The target is an ABC transporter ATPase from Fluviicola.

Target sequence: MIPFEELPDNARLWSYQSDRKLTATEKSWIEEILPPFLAEWAAHGAKLNAYGAVLGDYHVVLAVNEDQANASGCSIDSSVRFIKQLEKELNVSFFNRLKMLVDNGQDVFFTSYSELDQLPPDTLVYNNMVMSVGEWKNSWKVPVSSLLNNH

Starting minibinder sequence: GREEILQVVRKLYIQMTKVDEGIEALERDGLDLAVVEELERKLKATEEDAEKAIKRYGALLPEDFDQVEETLEDLREQVAEKRREVEGEQ

Modelled complex:
Amino acid sequence: MIPFEELPDNARLWSYQSDRKLTATEKSWIEEILPPFLAEWAAHGAKLNAYGAVLGDYHVVLAVNEDQANASGCSIDSSVRFIKQLEKELNVSFFNRLKMLVDNGQDVFFTSYSELDQLPPDTLVYNNMVMSVGEWKNSWKVPVSSLLNNH
Amino acid sequence: GREEILQVVRKLYIQMTKVDEGIEALERDGLDLAVVEELERKLKATEEDAEKAIKRYGALLPEDFDQVEETLEDLREQVAEKRREVEGEQ
Repeated sequence: MIPFEELPDNARLWSYQSDRKLTATEKSWIEEILPPFLAEWAAHGAKLNAYGAVLGDYHVVLAVNEDQANASGCSIDSSVRFIKQLEKELNVSFFNRLKMLVDNGQDVFFTSYSELDQLPPDTLVYNNMVMSVGEWKNSWKVPVSSLLNNH
Repeated sequence: GREEILQVVRKLYIQMTKVDEGIEALERDGLDLAVVEELERKLKATEEDAEKAIKRYGALLPEDFDQVEETLEDLREQVAEKRREVEGEQ
């Protein structure tokens, strides 16, 4: 597994958000099975320069170095299959994108798209539509006001 | 560009969120045929909008657009279950 700090900003990244808080035991189990998956997560029979981690209590983040022309539909399908295996083992969803996770500095809780404009504008919202390491560094947790603006 | 496509995807999620909130309201407040019929109409409109996005943008859609299609399928199944429940009363 490549260290996150060694990934270039254009590396492809996926943020998978669980629909509930993961327990410490569940996070430890995911952390145990990630390295074998990352070692075998390869496009076209080659290992990717890949990163994976459980971040906080709700997120599994996967990233690959896009400088390799090997990231493909097959490697994307393998990453989705891995996450679907997590869903089955943990009885959780990582693909329920209808609820937003927010952080108001005191609590982390779910809300919906239709309620975002009712939150204080400096409430932080997790943006799971980020697609690169650079976007993640700048835009993974953003004030709700920045999402309500059409950029 | 990419921003235009992301706005289309965000609008689809807003539409799907409204259907999901309607399902939750049926669970919380009790079955209501008029609400089920409204959810069916909203779901159909959202499916048509997703098909238009596929036709207009094709391979330019983000990779996670398959998740939009999976989410729509899940919502369709849930609304169909609510339809059966309101008509059968169990």

All structures and binding effects described here are computed predictions, not measurements.

What does T17A do in the binder's first helix? The starting design cannot be placed reliably on the target, so T17 has no contacts to go by.

Result: The modelled interaction gets stronger, and this design becomes the current lead. A17 rests against the target's L98. Threonine branches close to the backbone, so the smaller, helix-friendly alanine may let the two surfaces settle together.

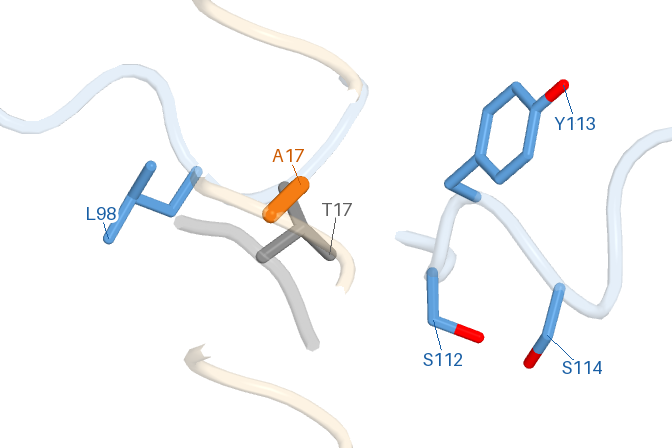
T17A, with the old side chain in gray, the new one in orange, and target residues L98, S112, Y113 and S114 in blue. These views use one predicted model apiece and draw its polar contacts as dashes; the text follows the consensus of the predictions, so the two can differ.

How about A17S, which adds a hydroxyl to the side chain touching the target's L98?

Result: Predicted binding is essentially unchanged, and alanine stays. Serine trades the L98 contact for a hydrogen bond to the backbone of target S114, suggesting that either small residue fits here.

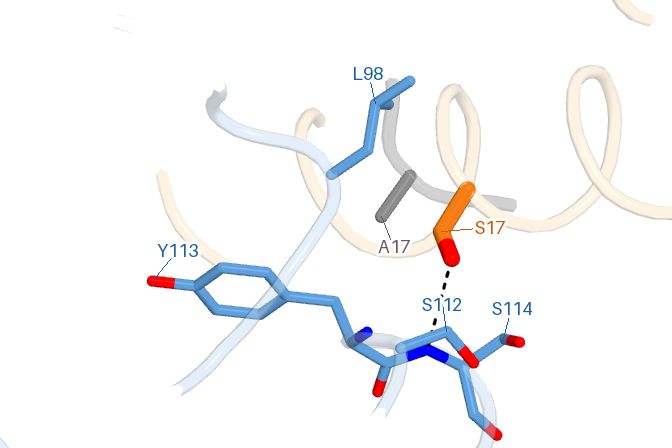
A17S beside target residues L98, S112, Y113 and S114.

What happens with D64L, in the binder's third helix? D64 forms a salt bridge with the target's R97.

Result: The modelled interface improves greatly, making this the current lead. L64 lies against target M129. Binder Y13 and I14 gain contacts with target L98 and S114, respectively, and binder E63 hydrogen-bonds to target W14. Meanwhile, binder A17 leaves L98 and binder Q67 leaves target F95. Pairing leucine with a greasy methionine probably helps seat both helices, outweighing the lost salt bridge.

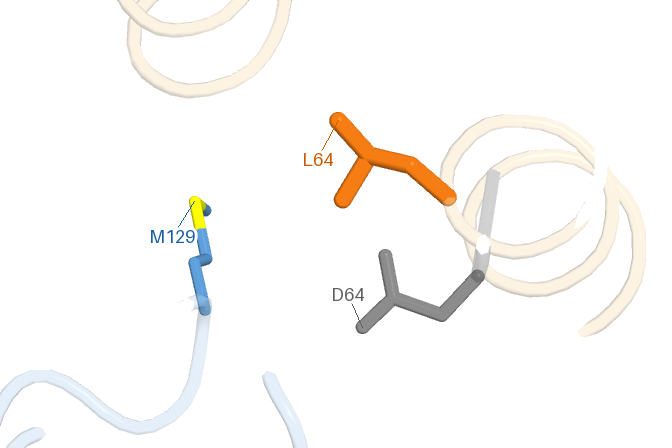
D64L near target M129, with the old binder laid onto the new pose.

Does trimming a carbon with I14V matter? The binder's I14, in the first helix, touches target Y113 and S114.

Result: The modelled interaction holds steady, so the current lead keeps I14. Valine reaches both of the same residues, which may make the extra carbon dispensable. Elsewhere, binder Q7 picks up a hydrogen bond to the backbone of target L147.

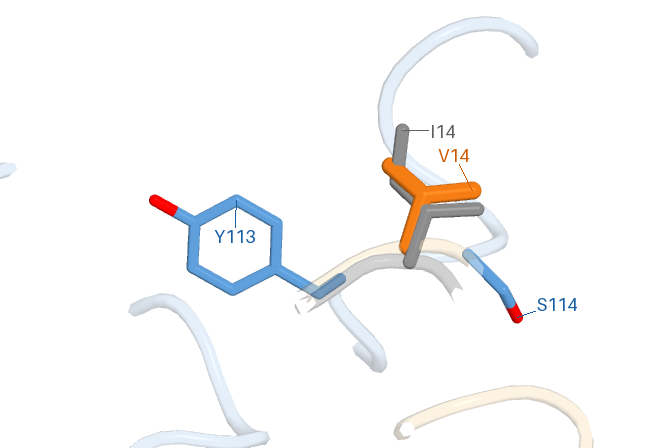
I14V next to target residues Y113 and S114.

What comes of M16A, which shortens a first-helix side chain lying against the target's L98?

Result: This design is a better predicted binder and takes over as the current lead. A16 still touches L98. Binder Q7 gains a hydrogen bond to the backbone of target L147, and the backbone of binder Q67 gains one to target R97. Methionine may be bulkier than the space beside L98 comfortably allows.

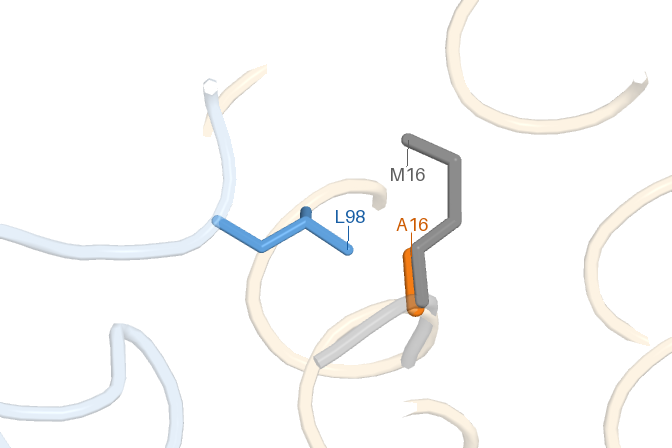
M16A alongside target L98.

How does R2H play out at the start of the first helix? The binder's R2 leans on target M131 and forms a salt bridge with target E135.

Result: There is little change in predicted binding, and R2 stays. Histidine makes no consistent contact with the target, while binder L61 now meets M131. That contact may compensate, or the salt bridge may contribute little.

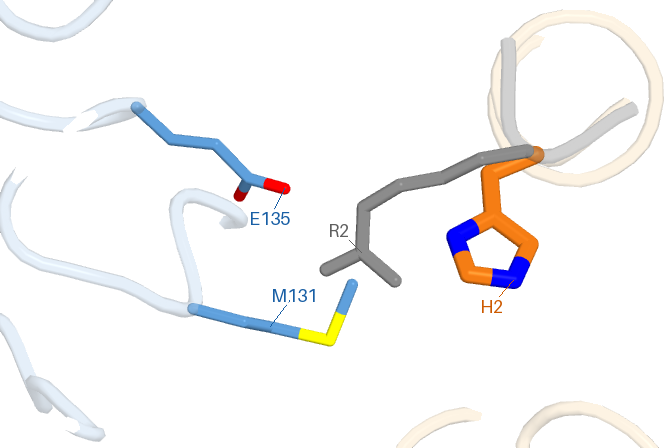
R2H with target residues M131 and E135.

What if Q7Y puts an aromatic ring on the first helix? The binder's Q7 hydrogen-bonds to the backbone of target L147.

Result: The modelled interface is about as good as before, and the swap is not kept. Tyrosine lies against target N149 and N150 instead, and binder I14 loses touch with target S114. The gains and losses seem to cancel.

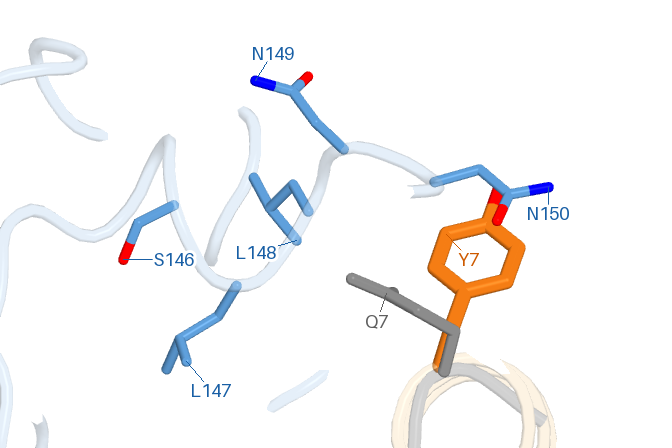
Q7Y by the target stretch from S146 to N150.

And Y13L, which exchanges a ring for a smaller hydrophobic group? From the first helix, the binder's Y13 touches target R97, L98, Y113 and M129.

Result: The modelled interaction gets weaker, so Y13 remains. Leucine reaches only Y113, and target R97 loses its hydrogen bonds to binder T71 and the backbone of binder Q67. The broad ring apparently spans a patch that leucine cannot cover.

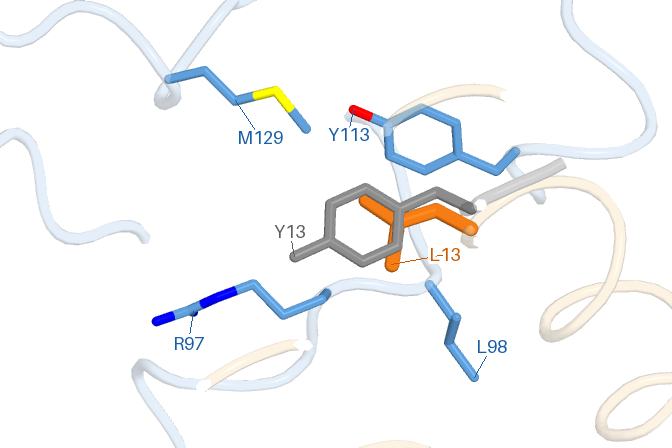
Y13L among target residues R97, L98, Y113 and M129.

What is the effect of L75F in the third helix? The binder's L75 sits against the target's L98.

Result: This is a much poorer predicted binder, and the current lead stands. F75 still touches L98, but binder Q67 and T71 lose their hydrogen bonds to target R97, and binder E21 no longer rests against target S112. The larger ring probably pushes neighboring parts of the interface out of position.

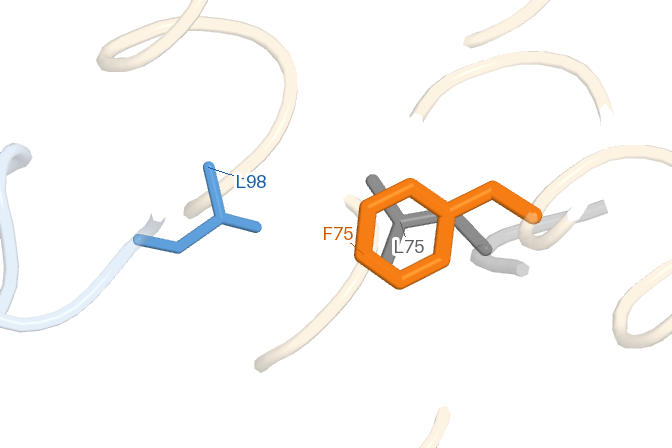
L75F beside target L98.

One helical turn away, how does T71Y fare? The binder's T71 hydrogen-bonds to target R97 and touches target L98.

Result: The modelled interface deteriorates sharply, and T71 is retained. The binder can no longer be placed with confidence, so there are no new contacts to interpret. Tyrosine is plausibly too large for the space by R97 and L98.

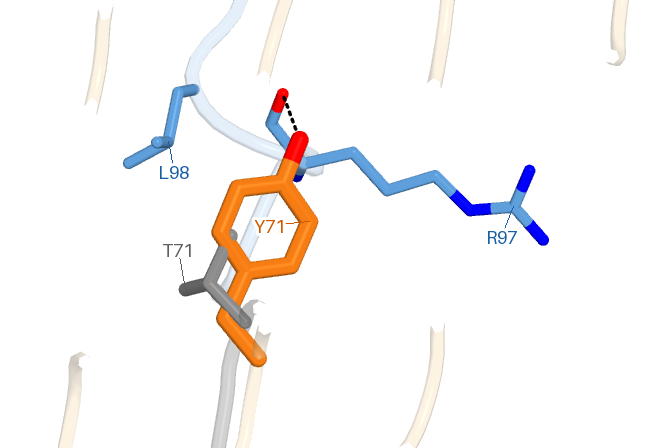
T71Y near target residues R97 and L98.

What does E21D do by shortening an acidic side chain in the first helix? The binder's E21 hydrogen-bonds to target S112 and S114, rests against S112, and lies near the target's similarly charged E115.

Result: The modelled interaction gets stronger, and this design is now the current lead. D21 keeps both hydrogen bonds and remains near E115, but no longer presses against S112. Binder R10 loses contact with target Y113, and binder I14 and K18 ease away from S114. Aspartate may hold the serines with less flexibility to give up, though the contacts do not clearly explain the gain.

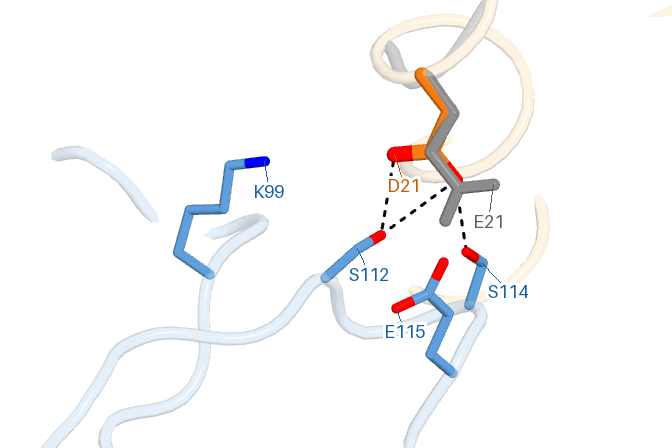
E21D with target residues K99, S112, S114 and E115.

Does K18F make a difference? The binder's K18, also in the first helix, only grazes target S114.

Result: Predicted binding stays about level, and lysine is kept. Phenylalanine makes fuller contact with S114, but a small polar serine probably offers a hydrophobic ring little reward.

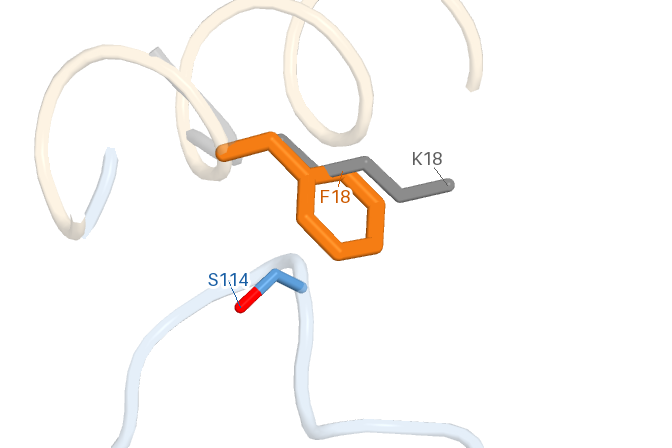
K18F next to target S114.

Back at binder position 17, what about A17Y? In the current lead, A17 sits against target Y113 and S114.

Result: The modelled interaction gets far weaker, so alanine stays. Y17 touches target L98, M100 and Y113, and the binder shifts. Its D21 gives up the hydrogen bonds to target S112 and S114 for one to the backbone of Y113. Binder K18 and D21 now lean on Y113, while binder Y13 loses it. The ring seems to make room for itself by displacing the helix.

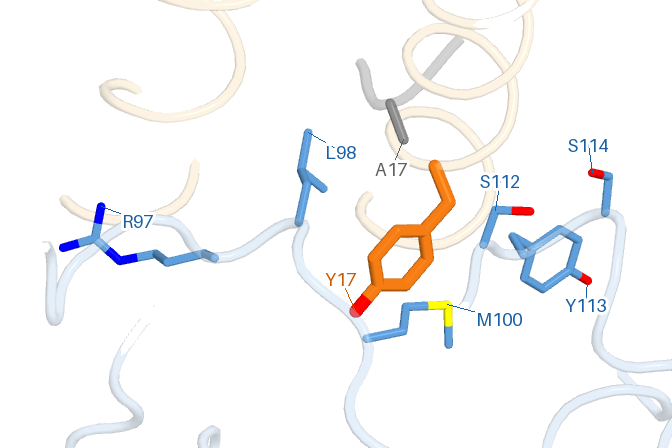
A17Y among target residues R97, L98, M100, S112, Y113 and S114.

What follows when Q7R adds a positive charge, replacing the binder glutamine that hydrogen-bonds to the backbone of target L147?

Result: The design is a comparable predicted binder, leaving the current lead in place. Arginine drops the hydrogen bond and rests against target N150, apparently an even trade.

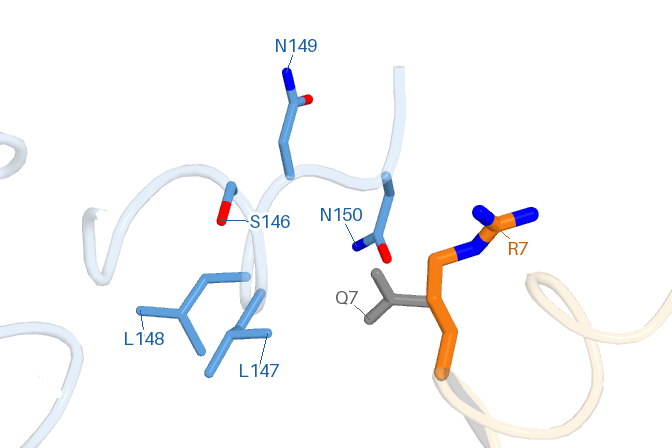
Q7R alongside target residues S146 to N150.

How does the shorter side chain of Q7T compare with that same glutamine and its bond to target L147?

Result: The modelled interface neither improves nor deteriorates appreciably, and Q7 stays. Threonine lacks the hydrogen bond and just brushes target N150. Together with the tyrosine and arginine designs, this suggests that little depends on position 7.

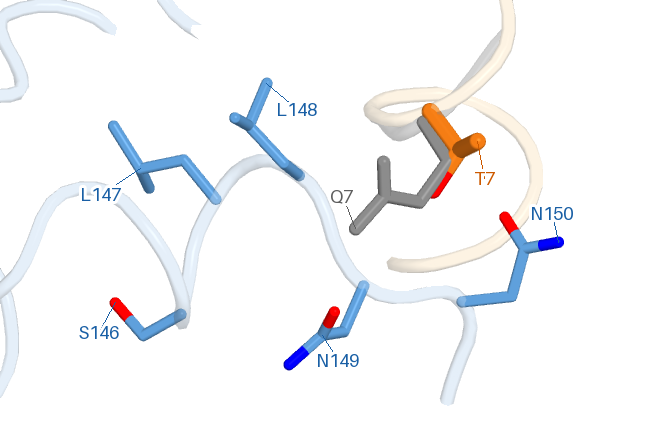
Q7T near target residues S146 to N150.

The best design overall carries T17A, D64L, M16A and E21D. It has a confidently modelled interface and is a far better predicted binder than the start.

Final sequence: GREEILQVVRKLYIQAAKVDDGIEALERDGLDLAVVEELERKLKATEEDAEKAIKRYGALLPELFDQVEETLEDLREQVAEKRREVEGEQ

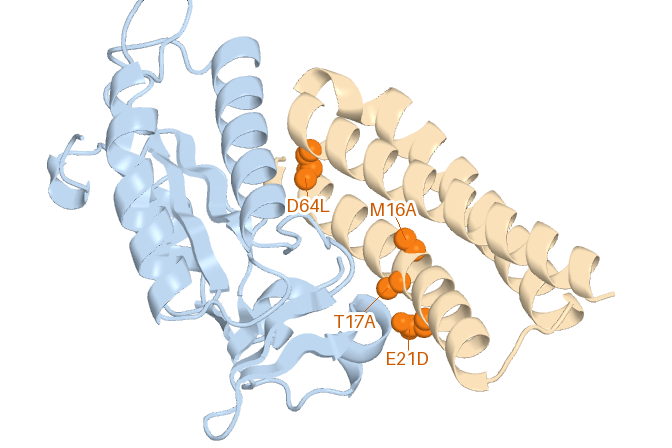
The final complex, with the target in pale blue, the binder in pale orange, and side chains that differ from the start as orange spheres.

So what does this target want from a binder? The predictions favor two helices fitted closely over the target's L98, Y113 and M129. On the binder, that means a broad aromatic residue at 13, a hydrophobic one such as leucine at 64, and small side chains at 16 and 17: alanine at 16, and alanine or serine at 17. Binder T71 and L75 complete the fit around L98, with threonine also hydrogen-bonding to target R97. At binder position 21, the short aspartate is preferred to glutamate for pairing with target S112 and S114.

The final model also has salt bridges from binder E24, E63 and E70 to target K99, R12 and R97, respectively, though no swap tests them. Binder positions 2, 7, 14 and 18 tolerate the swaps tried without a predicted gain. What the predictions discourage is shrinking Y13 to leucine and, above all, placing bulky rings at 17, 71 or 75, where the target appears to leave little spare room.